Nanobody designs against a bacterial STAS domain

The nanobody covers a mostly helical face of a bacterial STAS domain-containing protein, where hydrophobic side chains lie among polar and charged ones.

Target sequence: MKPIFECDGEVCHISGATTFSYLDGLSKDLLTHAGKQQDMKIDLKQVSDCDSAFVALLMACLQIKKKQNQTLSLFGCPKKVLEMIDVYGLAESGIQIG

Starting nanobody: QVQLQESGGGLVQAGGSLRLSCVASGRTISTDLVVWFRQAPGKERKFVAAILDDFIMYAESVKGRFTISRDNAKNTVHLQMNSLKPEDTAVYYCHSLDLETGRFYWGKGTQVTVSS

Predicted starting complex, target first:
Amino acid sequence: MKPIFECDGEVCHISGATTFSYLDGLSKDLLTHAGKQQDMKIDLKQVSDCDSAFVALLMACLQIKKKQNQTLSLFGCPKKVLEMIDVYGLAESGIQIG
Amino acid sequence: QVQLQESGGGLVQAGGSLRLSCVASGRTISTDLVVWFRQAPGKERKFVAAILDDFIMYAESVKGRFTISRDNAKNTVHLQMNSLKPEDTAVYYCHSLDLETGRFYWGKGTQVTVSS
């Protein structure tokens, strides 16, 4: 279940397993997108699995967006993703959950 | 060959302290996002602390007890762990994310055991 990152205008979609075994390609795509001068909106509805490596990647994206005075928004988060965001305190860090 | 090596683990009584180190070789990690995770047997790997430039973040369960810091001259990140509790028992892993390439690097971990 390799992760896929696709953008359709202003919203990007991640599908598949976002565990650290699969993250090399996804991390490059996400960090490249985070470098753009625009707000970052990610639909996670089709994420099938995740672990702490994915959370670390989201933290990196958030810091890039904060330096650009822009936002990182997540929506469609599966329960596992929401639990990890809560446990790791990412909501307090400025990530917007929709 | 990029390698991360964790050290400083061991057995300590509750209330004690340990200082973990994550030393990188093969590349400089001074501009990386460096994250400490921990994993207890049979459990998921959990976030402990992260550092990127001036940004520092802690898991709620360790705030006020753990301090993450970076020594760029030695290409090293430290985790000072004070007031240790049995629930801090885990293998501690250092992860480094290269923000230019998107590659993750990690070590083999160091065992921390806190007895009651």

Residues are numbered sequentially along each chain, not by an antibody scheme. All structures and binding effects here come from evaluating modelled interfaces, not from measurement. Each design edits the parent, meaning the best nanobody so far, and is compared with it.

The first design makes F104D in CDR3, where the phenylalanine rests on the target's Leu23. This is predicted to diminish binding, and the parent stays. No reliable pose emerges. Aspartate probably costs a hydrophobic contact while bringing negative charge near the target's Asp24.

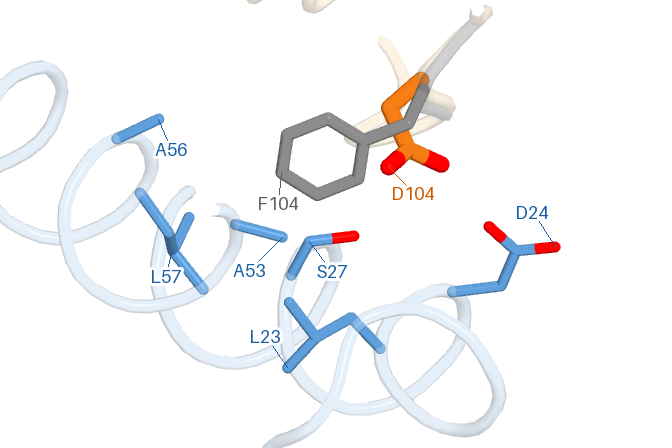
F104D laid onto the parent's pose near Leu23, Asp24 and Ser27, with the old side chain gray, the new one orange and target residues blue. These views use one predicted model apiece and draw its polar contacts as dashes; the text goes by what most predictions agree on, which may be fewer bonds.

L52F changes a CDR2 leucine that lies against the target's Gln63. Predicted binding diminishes, so leucine remains. The model cannot place this nanobody with confidence, perhaps because a rigid ring is too bulky here.

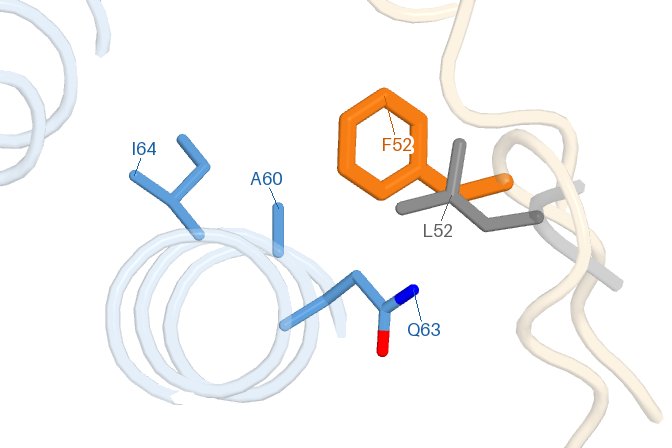
L52F beside the target's Ala60, Gln63 and Ile64.

Also in CDR2, F55M replaces a phenylalanine touching the target's Gln63. The edit is predicted to boost binding, and this design becomes the parent. Methionine reaches both Met59 and Gln63 on the target, while the binder's Leu52 gains contact with Ala60 and its Asp54 hydrogen-bonds to Gln63. A flexible chain may let the loop settle more closely against the helix.

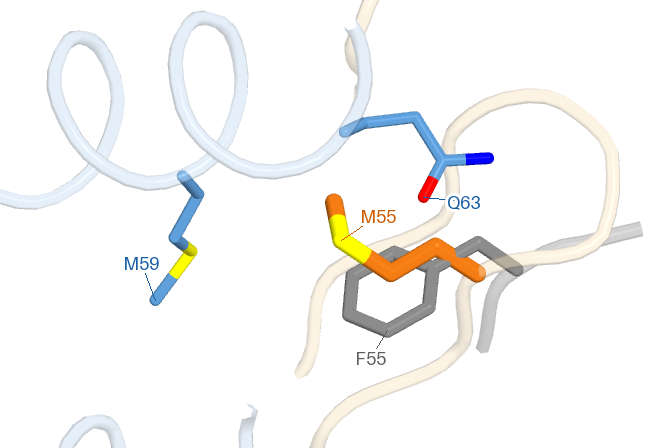
F55M with the target's Met59 and Gln63.

D53Y removes a CDR2 aspartate that forms a salt bridge with the target's Lys67. The prediction is diminished binding, and the edit is dropped. Tyrosine still lies against the lysine, but that contact apparently cannot replace the charge pairing.

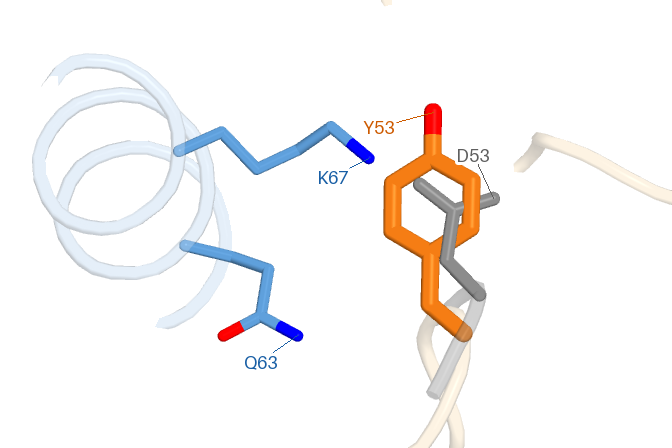
D53Y near the target's Gln63 and Lys67.

The next design combines T31D, L52V and F104H. The binder's Thr31, in CDR1, has no consistent contact, its Leu52 touches the target's Ala60 and Gln63, and its Phe104 touches Leu23. Together the edits are predicted to boost binding, and all three carry forward. The pose shifts: Asp31 grazes the target's Lys67, Val52 meets Met59 and Gln63, and His104 hydrogen-bonds to Asp24 and Ser27. A polar ring plausibly suits that last pair, though the gain cannot be assigned to one edit.

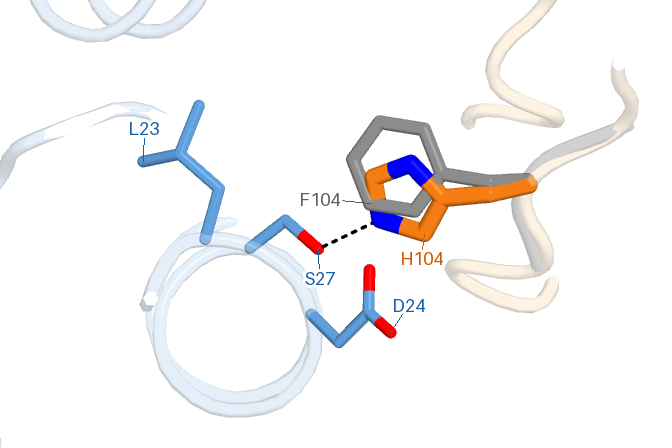
F104H near the target's Leu23, Asp24 and Ser27, with the old binder laid onto the new pose.

H104S then replaces that histidine, with its hydrogen bonds to the target's Asp24 and Ser27. Binding is predicted to diminish, so histidine stays. Serine makes no lasting contact, suggesting that polarity is of little use here without the reach of a ring.

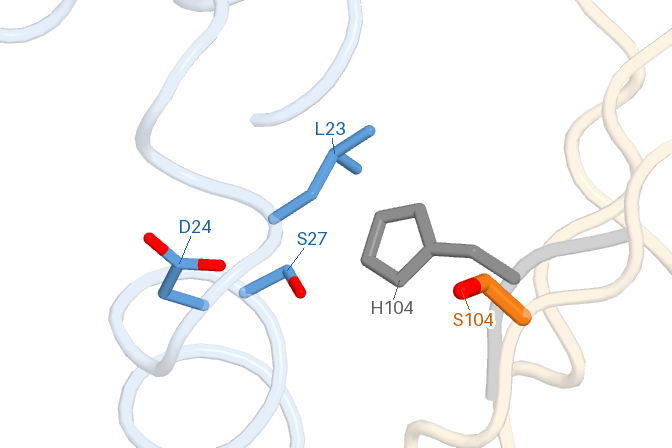
H104S with the target's Leu23, Asp24 and Ser27.

L99I alters a CDR3 leucine that sits against the target's Leu31, Ala60 and Ile64. This too is predicted to diminish binding and is set aside. Isoleucine keeps Leu31 and Ile64 but loses Ala60. Branching nearer the backbone probably fits this hydrophobic patch less well.

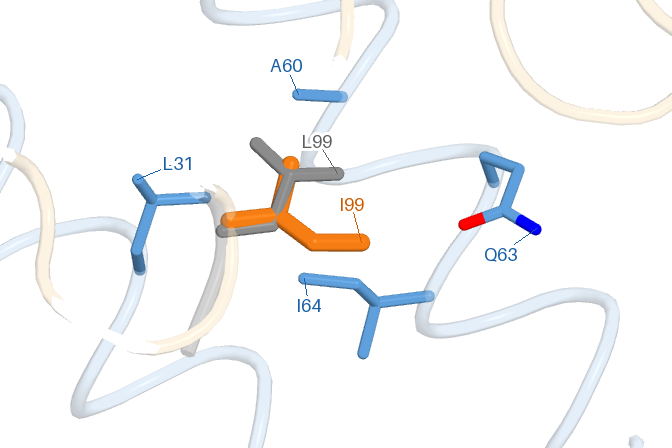
L99I among the target's Leu31, Ala60, Gln63 and Ile64.

D31T and L99A come together, removing the aspartate that brushes the target's Lys67 and shortening the same leucine. The pair is predicted to diminish binding sharply, and neither is kept. Thr31 finds no steady partner, and Ala99 only skims the target's Leu31. Lost hydrophobic packing is a likely cause, although the two effects are not separated.

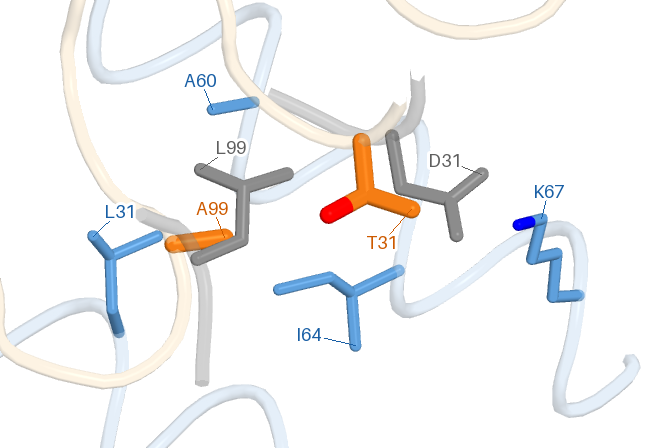
L99A and D31T with the target's Leu31, Ala60, Ile64 and Lys67.

L33I, A50I and G102F change one position in each CDR. The leucine rests on the target's Ala56 and Ala60, the alanine lightly touches Ala56 and Met59, and the glycine just reaches Ser27 and Leu31. Predicted binding is greatly diminished, and the parent stands. There is no dependable pose to inspect. Added bulk may crowd the interface, but any of the three edits could be responsible.

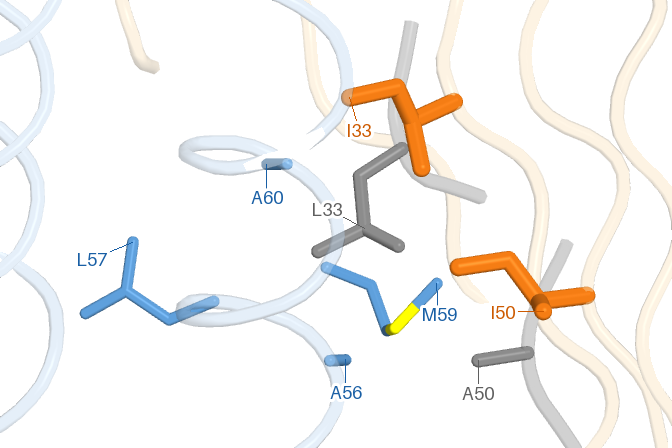
L33I and A50I beside the target's Ala56, Leu57, Met59 and Ala60.

D54E lengthens a CDR2 aspartate that now only brushes the target's Gln63. Predicted binding is essentially unchanged, and aspartate is retained. Glutamate makes no stable contact, consistent with swapping one exposed acid for another.

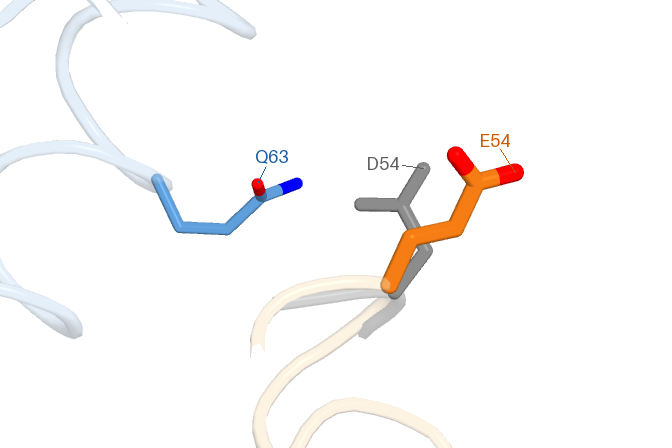
D54E near the target's Gln63.

D53H is paired with L99Y. In this parent the aspartate hydrogen-bonds to the target's Gln63, and the leucine touches Leu31, Ala60 and Ile64. The combination is predicted to diminish binding and goes no further. Tyr99 keeps all three contacts and adds a hydrogen bond to the target's Gln63, whereas His53 hardly reaches that residue. Losing the aspartate may be the cost, as with D53Y, but the tyrosine could also contribute.

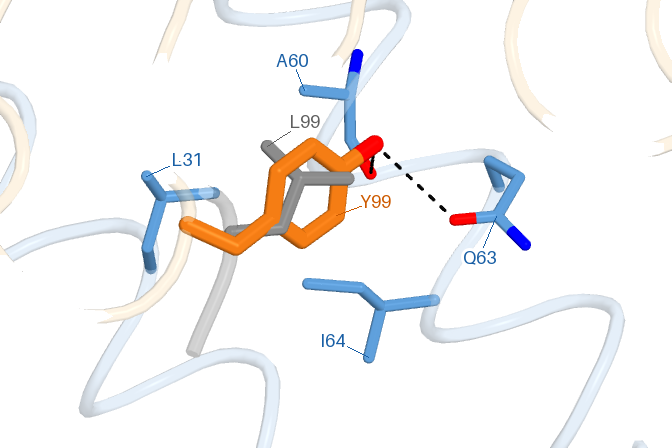
L99Y with the target's Leu31, Ala60, Gln63 and Ile64.

A50N replaces the CDR2 alanine lying just within reach of the target's Ala56 and Met59. Diminished binding is predicted, so alanine remains. The pose moves, asparagine only grazes the target's Met59 and Gln63, and the binder's Val52 loses Met59. This largely nonpolar spot may have little room for a bigger, polar group.

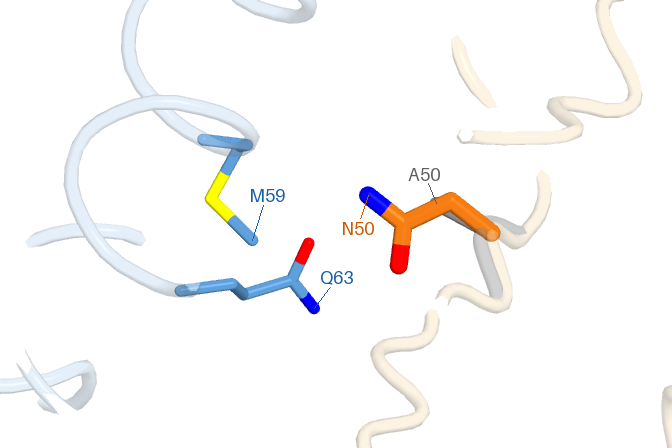
A50N near the target's Met59 and Gln63, with the old binder laid onto the new pose.

G102A adds a methyl group to the CDR3 glycine that skims the target's Ser27 and Leu31. It is predicted to boost binding, giving a new parent. Alanine packs against the target's Lys28 and Leu31, probably filling a small gap and perhaps steadying the loop.

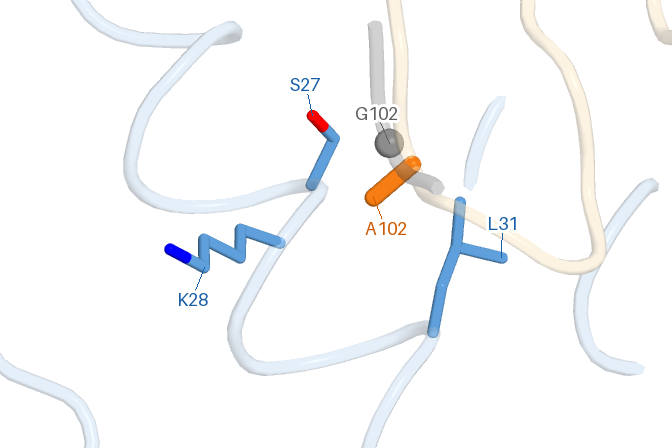
G102A beside the target's Ser27, Lys28 and Leu31.

I51V and L97M change a CDR2 isoleucine with no regular target contact and a CDR3 leucine that touches the target's Leu31. The predicted effect is a boost in binding, and both are adopted. Val51 just reaches the target's Met59, while Met97 lies on Ala56 and Ala60. Methionine may adapt well to the flat surface these alanines offer, but it is not tested alone. The gain comes despite a lost salt bridge from the binder's Asp31 to Lys67, and despite its Glu44 approaching the target's like-charged Asp51.

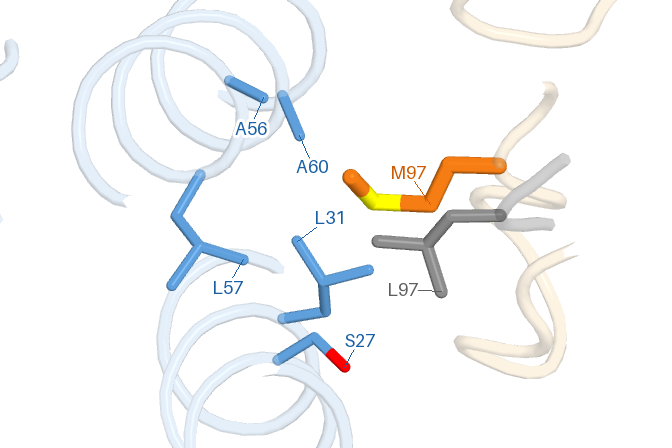
L97M with the target's Ser27, Leu31, Ala56, Leu57 and Ala60.

V35M extends a CDR1 valine in faint contact with the target's Ala56. Binding is predicted to stay about level, and valine is kept. Methionine merely brushes the target's Leu23 and Ala56, so its extra length seems to add little packing.

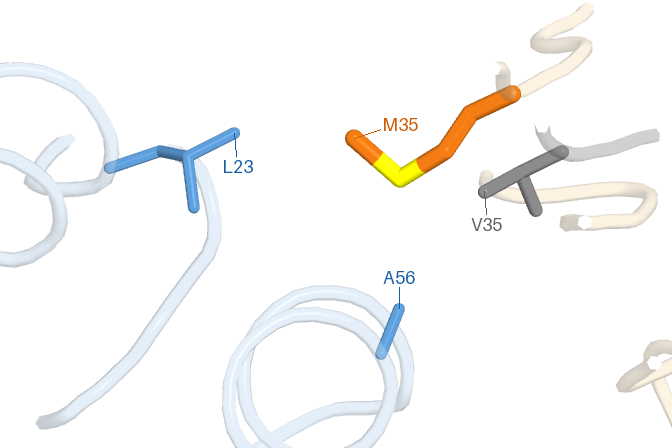
V35M near the target's Leu23 and Ala56.

V51F enlarges the CDR2 valine that grazes the target's Met59. The edit is predicted to boost binding and is carried forward. Phenylalanine touches Met59 just as lightly, and the binder's Glu60 loses contact with the target's Gly89, so the contacts do not explain the gain.

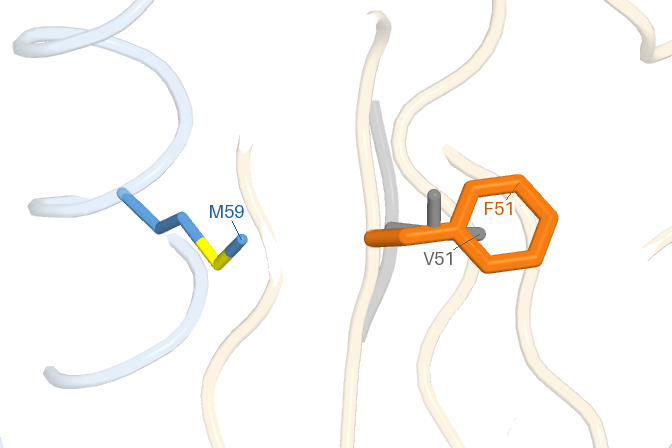
V51F beside the target's Met59.

This last design is the best overall, with a confidently modelled interface and a large predicted boost in binding over the start. It carries T31D, I51F, L52V, F55M, L97M, G102A and F104H.

Final nanobody: QVQLQESGGGLVQAGGSLRLSCVASGRTISDDLVVWFRQAPGKERKFVAAFVDDMIMYAESVKGRFTISRDNAKNTVHLQMNSLKPEDTAVYYCHSMDLETARHYWGKGTQVTVSS

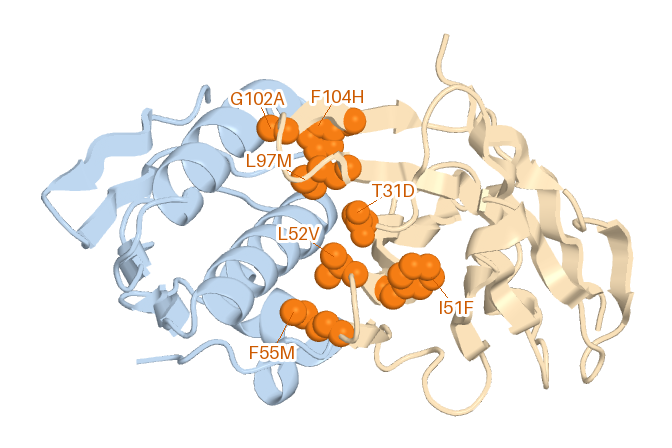
The final complex, with the target pale blue, the binder pale orange and side chains that differ from the start as orange spheres.

The predictions favor a close, mostly aliphatic cover over the target helix bearing Ala56, Met59, Ala60 and Gln63. The binder supplies it through Leu33, Ala50, Val52, Met55, Met57, Met97 and Leu99. Flexible methionine is preferred to phenylalanine at binder position 55, leucine to isoleucine at 99, and a small nonpolar residue at 50. On the target's Leu23 to Leu31 stretch, the models favor alanine at binder position 102 and a ring at 104, where histidine can also hydrogen-bond to Ser27. The framework completes the modelled interface, with Phe37, Arg45 and Trp106 on the target's Phe20, and Phe47 on Val55 and Tyr88.

The predictions also favor keeping the binder's Asp53, although its contacts vary between models, and phenylalanine at 51, for reasons that remain unclear. They argue against an aromatic ring at binder position 52, asparagine at 50 and a short polar or acidic residue at 104, and they show nothing gained by lengthening the side chains at 35 or 54.